Minibinder design against an archaeal DUF2258 domain-containing protein

An arginine stands out on the helical face of the target, an archaeal DUF2258 domain-containing protein. In the starting complex it pairs with acidic side chains from the second and third helices of a 90-residue minibinder and lies against a methionine from the fourth. All structures and binding effects described here are computed, not measured.

Target sequence: MSAEERLLSTGLVFVAGYAAKIRRTIFAQTRDDISNGVIEKTEVAKAMGNLNATLFKILIEKLNLDKRDVVRVRIPYTIDNGTIKWHWDKLEIEAYRKYEIPNLEEKVKEALSEAEATQ

Starting binder: DSLYEYLRIYISTRLAKLAKKNGISDAEEDFLYEEFLGVLEASKGESSESYLAAVENQLDDIEDAVESDPDAFRAMFDDDDDDDDDDDDD

The predicted pose of the binder on its target:
């Protein structure tokens, strides 16, 4: 009898852009529900603000990620009685940071020189 | 209680300035205000510094969104079907 669980996923995004991505994604996922009167547009806005503020605390304050780090956030939710219920216990966060390779430019130039020599 | 009222006034003031600067309508401003009510709910019971940090982060995000692609930002408030940006491709 409970509402079907849905998944909000950002895909891979820079930390600087997580909130904007969530905003676009949740509106796209709930557009029909808004049109059919299942949930008010303002209730979606409130839920979105709640999620983004909570993720700010996690991503920035707890995890101390940088704006250029890459994350993927996945959180299931249901729409119940005209409100969004975030399933926090199923929240998944992936985080990635650019791996620095010593002498990268020089190694690439060497490889290109070698490739040209065999032509 | 008085911190909550202060923040509501602060948010309203900042949103009014943002709306004037970027041509955001009263209806769009009201929508953004509701988003900030969600931010305040998420911070409930925390320090005043935590409330302010969350509010400032959300203001920065909205300002960046409006500045980077104002047409896409506006389209989000329409009742219609401008959601080609569904990227649930994991």
């Amino acid at each position: 009898m409970s509402a079907e669980e849905r998944l909000l996923s950002t895909g891979l995004v820079f930390v600087a852009g997580y909130a904007a991505k969530i905003r676009r994604t949740i509106f796209a996922q709930t557009r029909d529900d808004i049109s059919n009167g299942v949930i008010e547009k303002t209730e979606v806005a409130k839920a979105m603000g709640n999620l983004n503020a909570t993720l700010f605390k996690i991503l920035i304050e707890k995890l101390n990620l940088d704006k250029r780090d890459v994350v993927r956030v996945r959180i299931p939710y249901t729409i119940d009685n005209g409100t969004i219920k975030w399933h926090w216990d199923k929240l998944e966060i992936e985080a990635y940071r650019k791996y620095e390779i010593p002498n990268l430019e020089e190694k690439v130039k060497e490889a290109l020189s070698e490739a040209e020599a065999t032509q | 209680d008085s911190l909550y009222e202060y923040l509501r006034i602060y948010i309203s003031t900042r949103l009014a300035k943002l709306a004037k600067k970027n041509g955001i309508s009263d209806a769009e401003e009201d929508f953004l205000y509701e988003e900030f009510l969600g931010v305040l709910e998420a911070s409930k019971g925390e320090s005043s510094e935590s409330y302010l940090a969350a509010v400032e982060n959300q203001l920065d995000d909205i300002e960046d969104a409006v500045e980077s692609d104002p047409d896409a930002f506006r389209a989000m408030f329409d009742d219609d079907d401008d959601d080609d940006d569904d990227d649930d491709d994991d």

The arginine is target Arg23, and its binder partners are Glu35, Asp61 and Met76. The site also offers the target's Phe27 and Phe56 rings and its Lys41 and Lys57 charges. Each variant is compared with the reference, the best design up to that point.

Phe31Ile changes a residue on the binder's second helix that rests against target Phe27, Lys41, Ala45 and Met48. Carrying it, the binder is predicted to attach more firmly, and this variant becomes the reference. Ile31 keeps only the Lys41 contact, so added contact does not explain the gain. A compact hydrophobic side chain may let the helices settle together more easily.

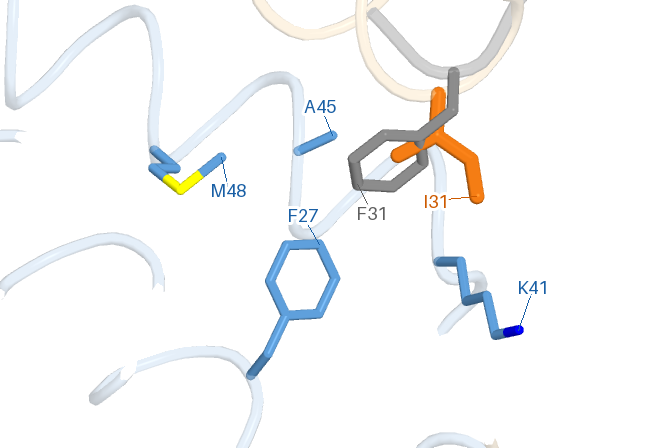
Phe31Ile, with the old side chain in gray, the new one in orange, and target Phe27, Lys41, Ala45 and Met48 in blue. Only one of the repeated predictions is pictured each time, with dashes for its possible hydrogen bonds; the text counts only contacts that most of the models share.

Ile31Asp/Val39Ile alters the same helix, where Ile31 touches target Lys41 and Val39 sits over target Gly49 and Ala53. Introducing the pair sharply decreases predicted affinity, and the reference stands. The variant cannot be placed reliably on the target. Burying a charge at 31 or crowding the close approach at 39 could be responsible, but their effects cannot be separated.

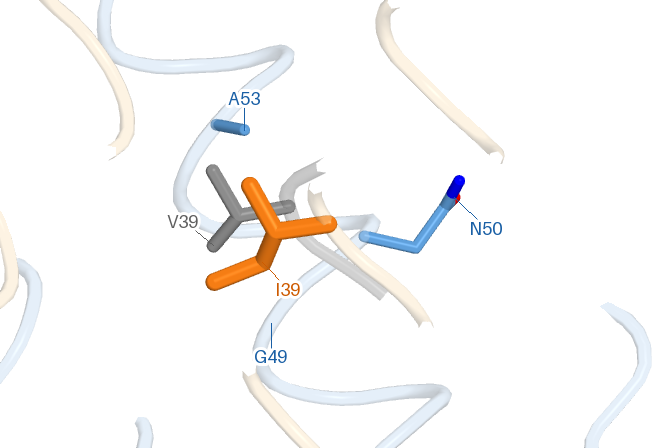
Val39Ile, with the variant laid onto the earlier design's pose, beside target Gly49, Asn50 and Ala53.

Glu34Leu replaces a second-helix glutamate lying against target Thr42 and Lys46. The mutation is expected to lower binding and is dropped. Leu34 touches only Thr42, and a purely hydrophobic side chain may be ill suited to these polar neighbours.

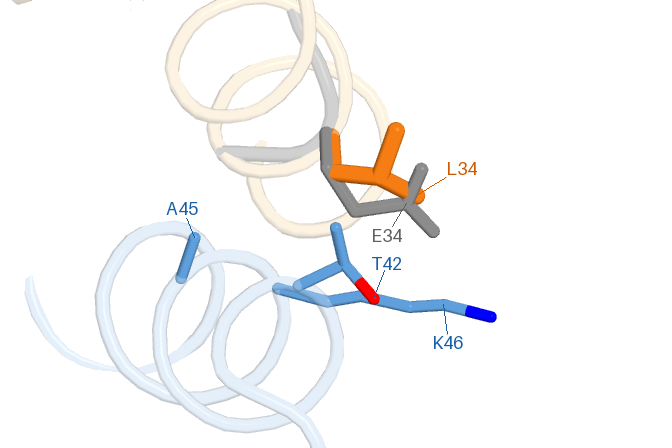
Glu34Leu beside target Thr42, Ala45 and Lys46.

Ala54Arg lengthens a third-helix residue that just grazes target Phe56. The modelled interaction suffers badly, so alanine stays. No dependable bound arrangement emerges. Arginine is probably too large for the space, and its charge may be unwelcome near target Lys57.

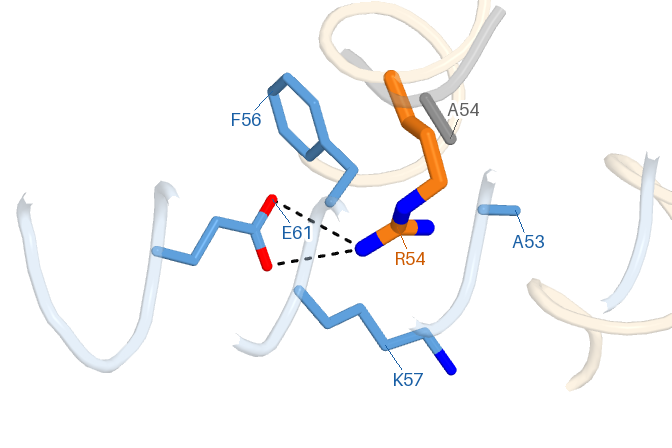
Ala54Arg with target Ala53, Phe56, Lys57 and Glu61.

Asp79Pro falls near the start of the binder's acidic tail, where the aspartate brushes target Arg31, Ser35 and Lys41. With proline here, the binder is predicted to hold more firmly, and the mutation joins Phe31Ile in the reference. Pro79 lies against target Phe27 and Ala28, and a backbone hydrogen bond links it to target Arg31. Its ring plausibly stiffens the loop while covering a nonpolar patch.

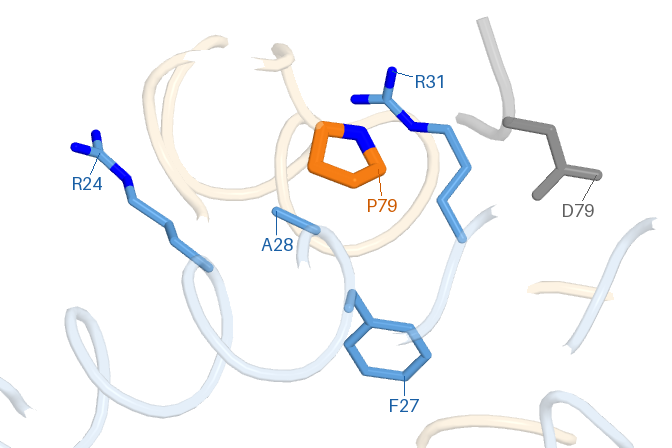
Asp79Pro, with the old binder laid onto the new pose, near target Arg24, Phe27, Ala28 and Arg31.

Ala54Met returns to the third-helix alanine, which has no stable target contact in this reference. Introducing methionine decreases computed affinity, and it is not kept. Met54 reaches target Phe56 and Lys57, but its bulk, like that of arginine, may hold the helices apart.

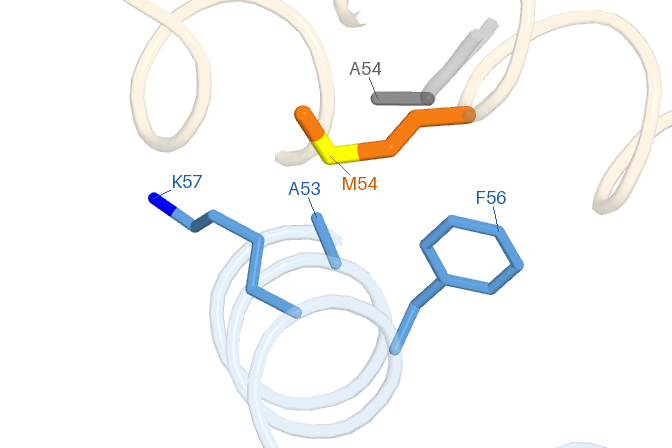
Ala54Met with target Ala53, Phe56 and Lys57.

Ile31Met exchanges the branched side chain touching target Lys41 for a longer, flexible one. This is predicted to lower binding, so Ile31 remains. Met31 meets target Phe27 and Thr42 as well as Lys41. As with phenylalanine, wider reach brings no advantage, which suggests that compact shape matters here.

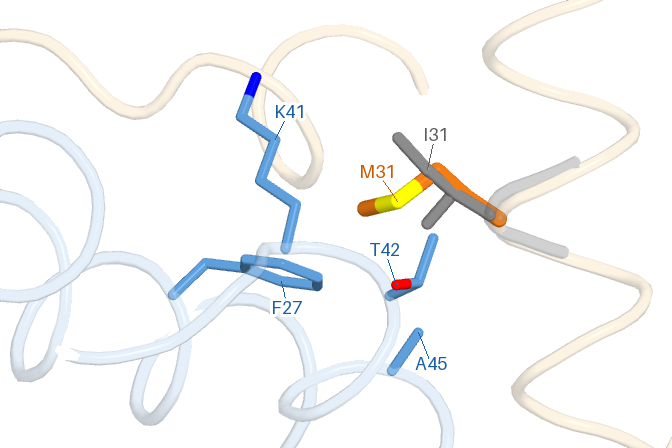
Ile31Met among target Phe27, Lys41, Thr42 and Ala45.

Asn57Phe replaces a polar third-helix residue that leans on target Phe56. The predicted interaction benefits, and Phe57 enters the reference. The new ring nestles against target Tyr18, Phe56 and Ile60, probably covering this hydrophobic patch better than an amide can. Binder Gln58 also gains a hydrogen bond to target Tyr18, while binder Ala53 and Glu34 pick up target Phe56 and Lys46, respectively. Binder Glu41 loses its salt bridge to that lysine.

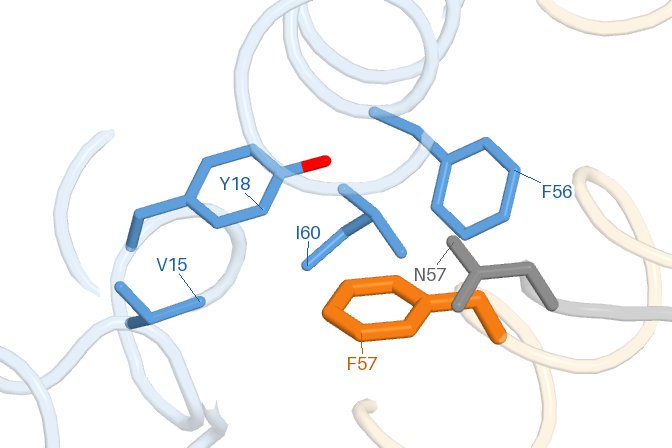
Asn57Phe with target Val15, Tyr18, Phe56 and Ile60.

Ile31Lys puts a positive charge where isoleucine contacts target Lys41. Carrying it, the binder is expected to attach far less firmly, and the reference is unchanged. Its position on the target becomes uncertain. Repulsion from Lys41 is plausible, though the poor showing of the variant containing Asp31 would also fit a spot that tolerates neither charge.

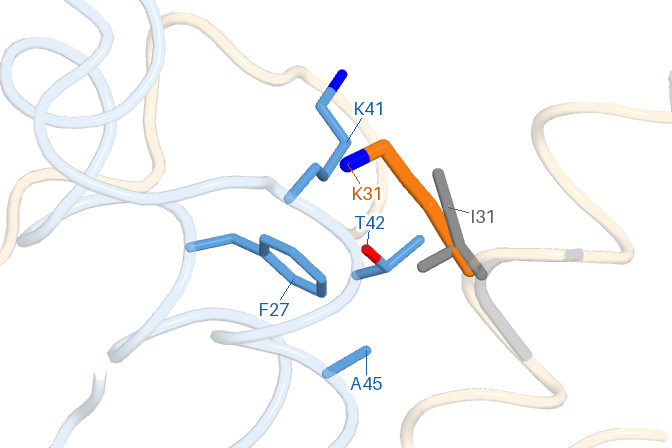
Ile31Lys, with the variant laid onto the earlier design's pose, among target Phe27, Lys41, Thr42 and Ala45.

Met76Ile alters the fourth-helix residue resting on target Arg23 and Phe27. It leaves predicted affinity about the same, and Met76 is retained. Ile76 keeps those neighbours and adds target Arg24. Elsewhere, binder Glu41 regains its salt bridge to target Lys46, while binder Pro79 loses its hydrogen bond to target Arg31, among other shifts. Either hydrophobic side chain seems adequate.

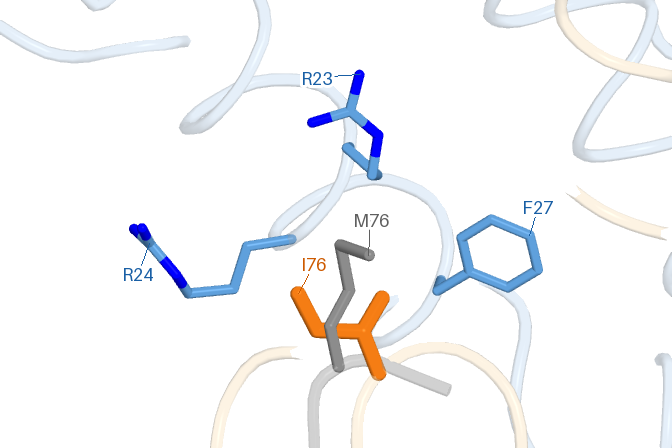
Met76Ile beside target Arg23, Arg24 and Phe27.

Asp87Glu extends a tail residue that only skims target Gly11. The mutation is expected to leave binding essentially intact and is not adopted. Glu87 finds no lasting partner. Some other tail contacts slip, but keeping the same charge at a loosely held position apparently matters little.

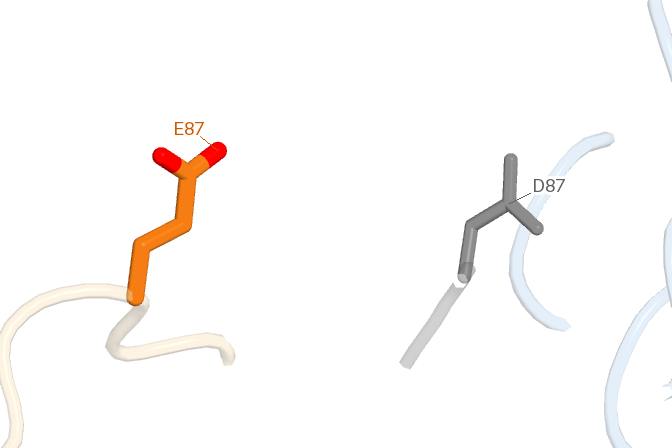
Asp87Glu, with the old binder laid onto the new pose and no target residue close enough to draw.

Asp78Ile changes the loop residue just before binder Pro79, an aspartate with no consistent target contact. The computed interaction suffers, and Asp78 stays. Ile78 scarcely reaches target Lys41, while Pro79 loses its hold on target Phe27 and Arg31. The mutation may disturb the loop, and it also removes a negative charge near a basic surface.

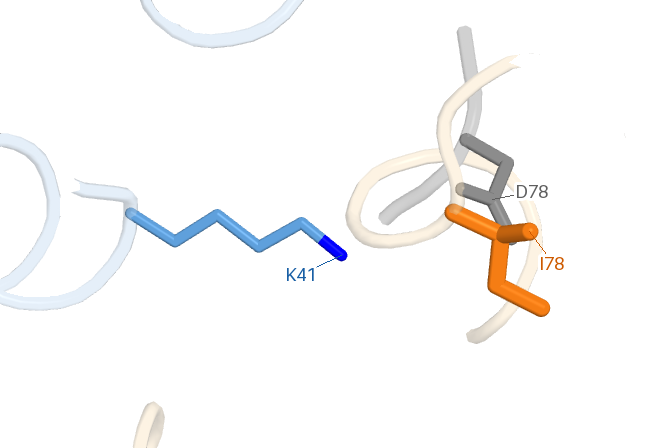
Asp78Ile near target Lys41.

Ala42Leu enlarges a second-helix residue that touches target Asn50 and makes a backbone hydrogen bond with target Lys57. With leucine, the binder is predicted to attach less firmly, so the mutation is set aside. Leu42 still meets Asn50, but the hydrogen bond disappears, and binder Phe57 parts from target Ile60. Binder Glu35 and Gln58 also lose contacts, suggesting that the extra bulk shifts both helices.

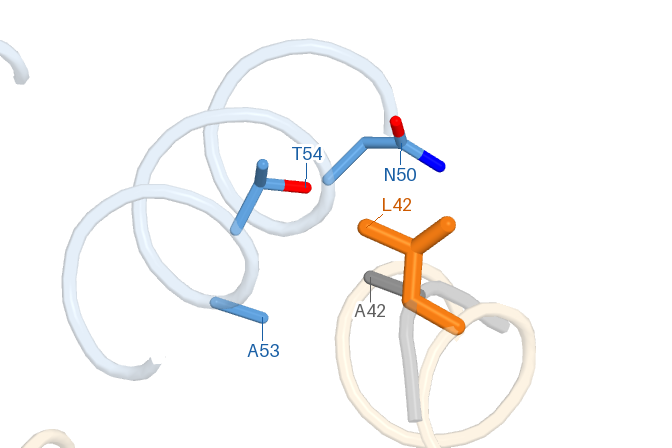
Ala42Leu with target Asn50, Ala53 and Thr54.

Glu34Leu recurs, now alongside Pro79 and Phe57, with the glutamate again touching target Thr42 and Lys46. Introducing it decreases modelled affinity here too, and the reference holds. Leu34 keeps Thr42 and loses Lys46 as before, so the penalty probably belongs to this position.

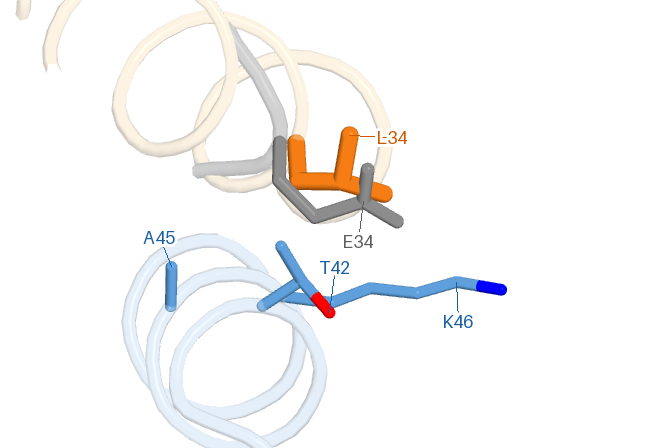
Glu34Leu with target Thr42, Ala45 and Lys46.

Glu34His replaces that same glutamate between target Thr42 and Lys46 with a polar ring. It is predicted to raise binding and is carried forward. His34 touches only Thr42, just as leucine does, so the contacts do not explain the difference. Neither negative charge nor contact with Lys46 appears necessary, and histidine's polarity or shape may be what suits the spot.

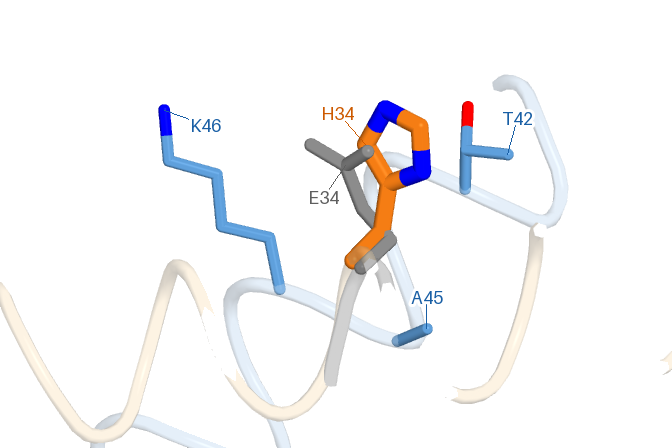
Glu34His with target Thr42, Ala45 and Lys46.

Asp30Arg/Asp61Ser removes two binder acids: Asp30 on the second helix grazes target Thr42, and Asp61 on the third forms a salt bridge with target Arg23. The predicted interaction benefits, and both mutations enter the reference. Arg30 remains in glancing contact with Thr42, while Ser61 hydrogen-bonds to Arg23. A small neutral partner may suffice because binder Glu35 also pairs with that arginine, but neither mutation can be credited alone.

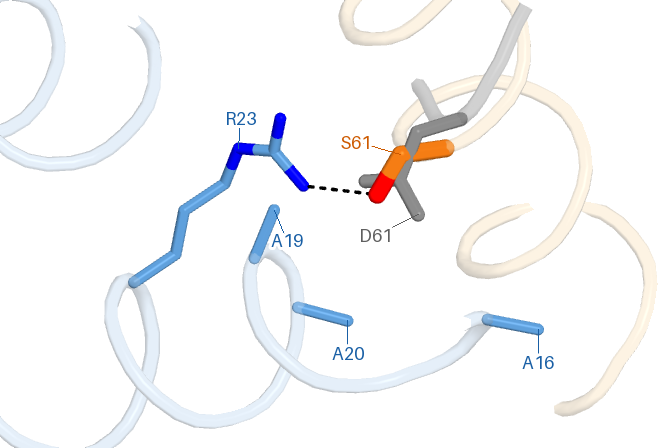
Asp61Ser with target Ala16, Ala19, Ala20 and Arg23.

Ala54Met appears again, in a reference whose Ala54 now rests directly on target Phe56. Carrying methionine, the binder is expected to hold less firmly, and alanine is kept. Met54 contacts target Ala53, Phe56 and Lys57, but binder Phe57 loses target Ile60 and binder Gln58 loses its packing against target Asn52. A large residue here seems to make contacts at its neighbours' expense.

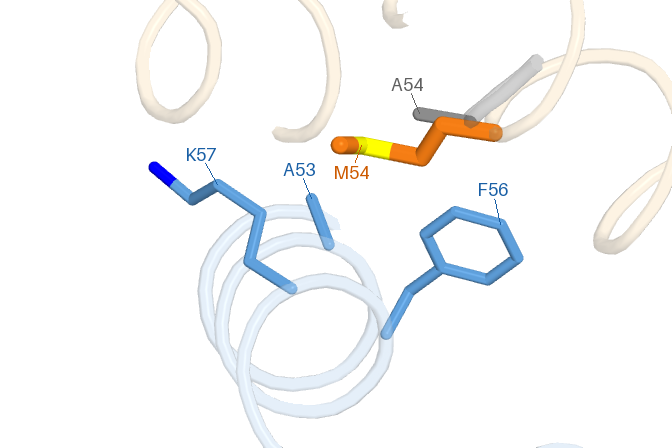
Ala54Met beside target Ala53, Phe56 and Lys57.

Asp86Leu replaces a tail aspartate that has no settled partner on the target. Introducing it leaves computed affinity roughly unchanged, and it is not taken up. Leu86 touches target Ala28, and binder Asp89 reaches target Ser9. Such contacts may be worth little in a tail that is probably mobile.

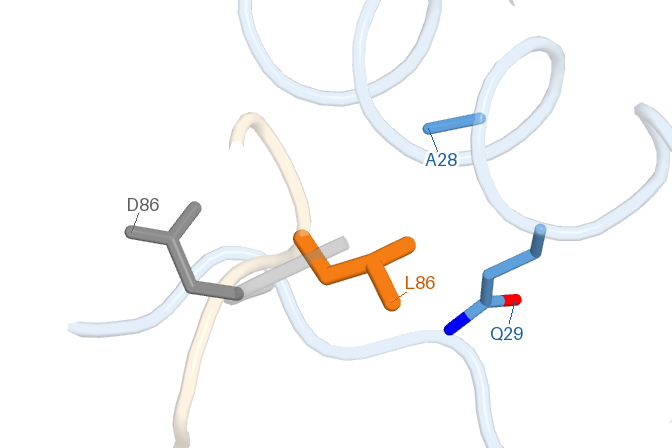
Asp86Leu near target Ala28 and Gln29.

The best design overall carries Asp30Arg/Phe31Ile/Glu34His/Asn57Phe/Asp61Ser/Asp79Pro. It is predicted to bind far better than the starting binder, and its interface is modelled with confidence.

Final binder: DSLYEYLRIYISTRLAKLAKKNGISDAEERILYHEFLGVLEASKGESSESYLAAVEFQLDSIEDAVESDPDAFRAMFDPDDDDDDDDDDD

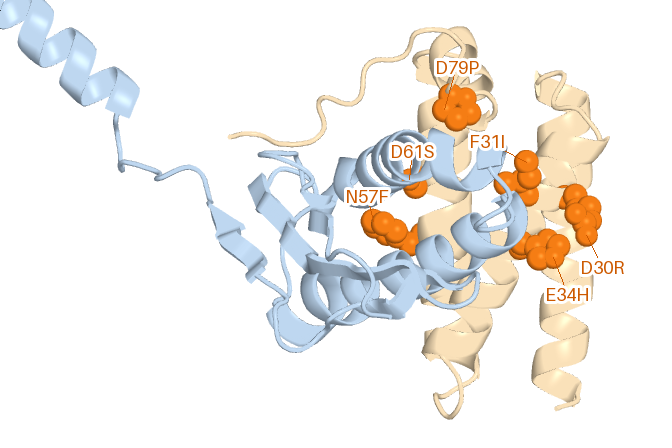
The whole final complex, with the target in pale blue, the binder in pale orange, and side chains that differ from the start as orange spheres.

Against this target, the predictions favor hydrophobic side chains of well-matched size. These are an aromatic ring at binder position 57 against target Tyr18, Phe56 and Ile60, a compact isoleucine at 31 beside target Phe27 and Lys41, and methionine or isoleucine at 76 over target Arg23 and Phe27. Proline is preferred to aspartate at binder position 79, next to target Arg31, and histidine to glutamate or leucine at 34, next to target Thr42.

The favored design also gives the target's basic residues polar partners. Binder Glu35, Gln58 and Ser61 surround target Arg23, although the serine is supported only together with binder Arg30. Binder Glu46 and the backbone of Ala42 hold target Lys57. The binder's terminal Asp89 and Asp90 pair with target Arg72 and Arg74, but no variant tests their contribution.

The predictions argue against enlarging binder Ala42 or Ala54, placing lysine or a longer hydrophobic residue at 31, combining Asp31 with Ile39, and using leucine at 34 or isoleucine at 78. Where the helices approach closely, they favor small side chains, even when a larger one would touch more of the target.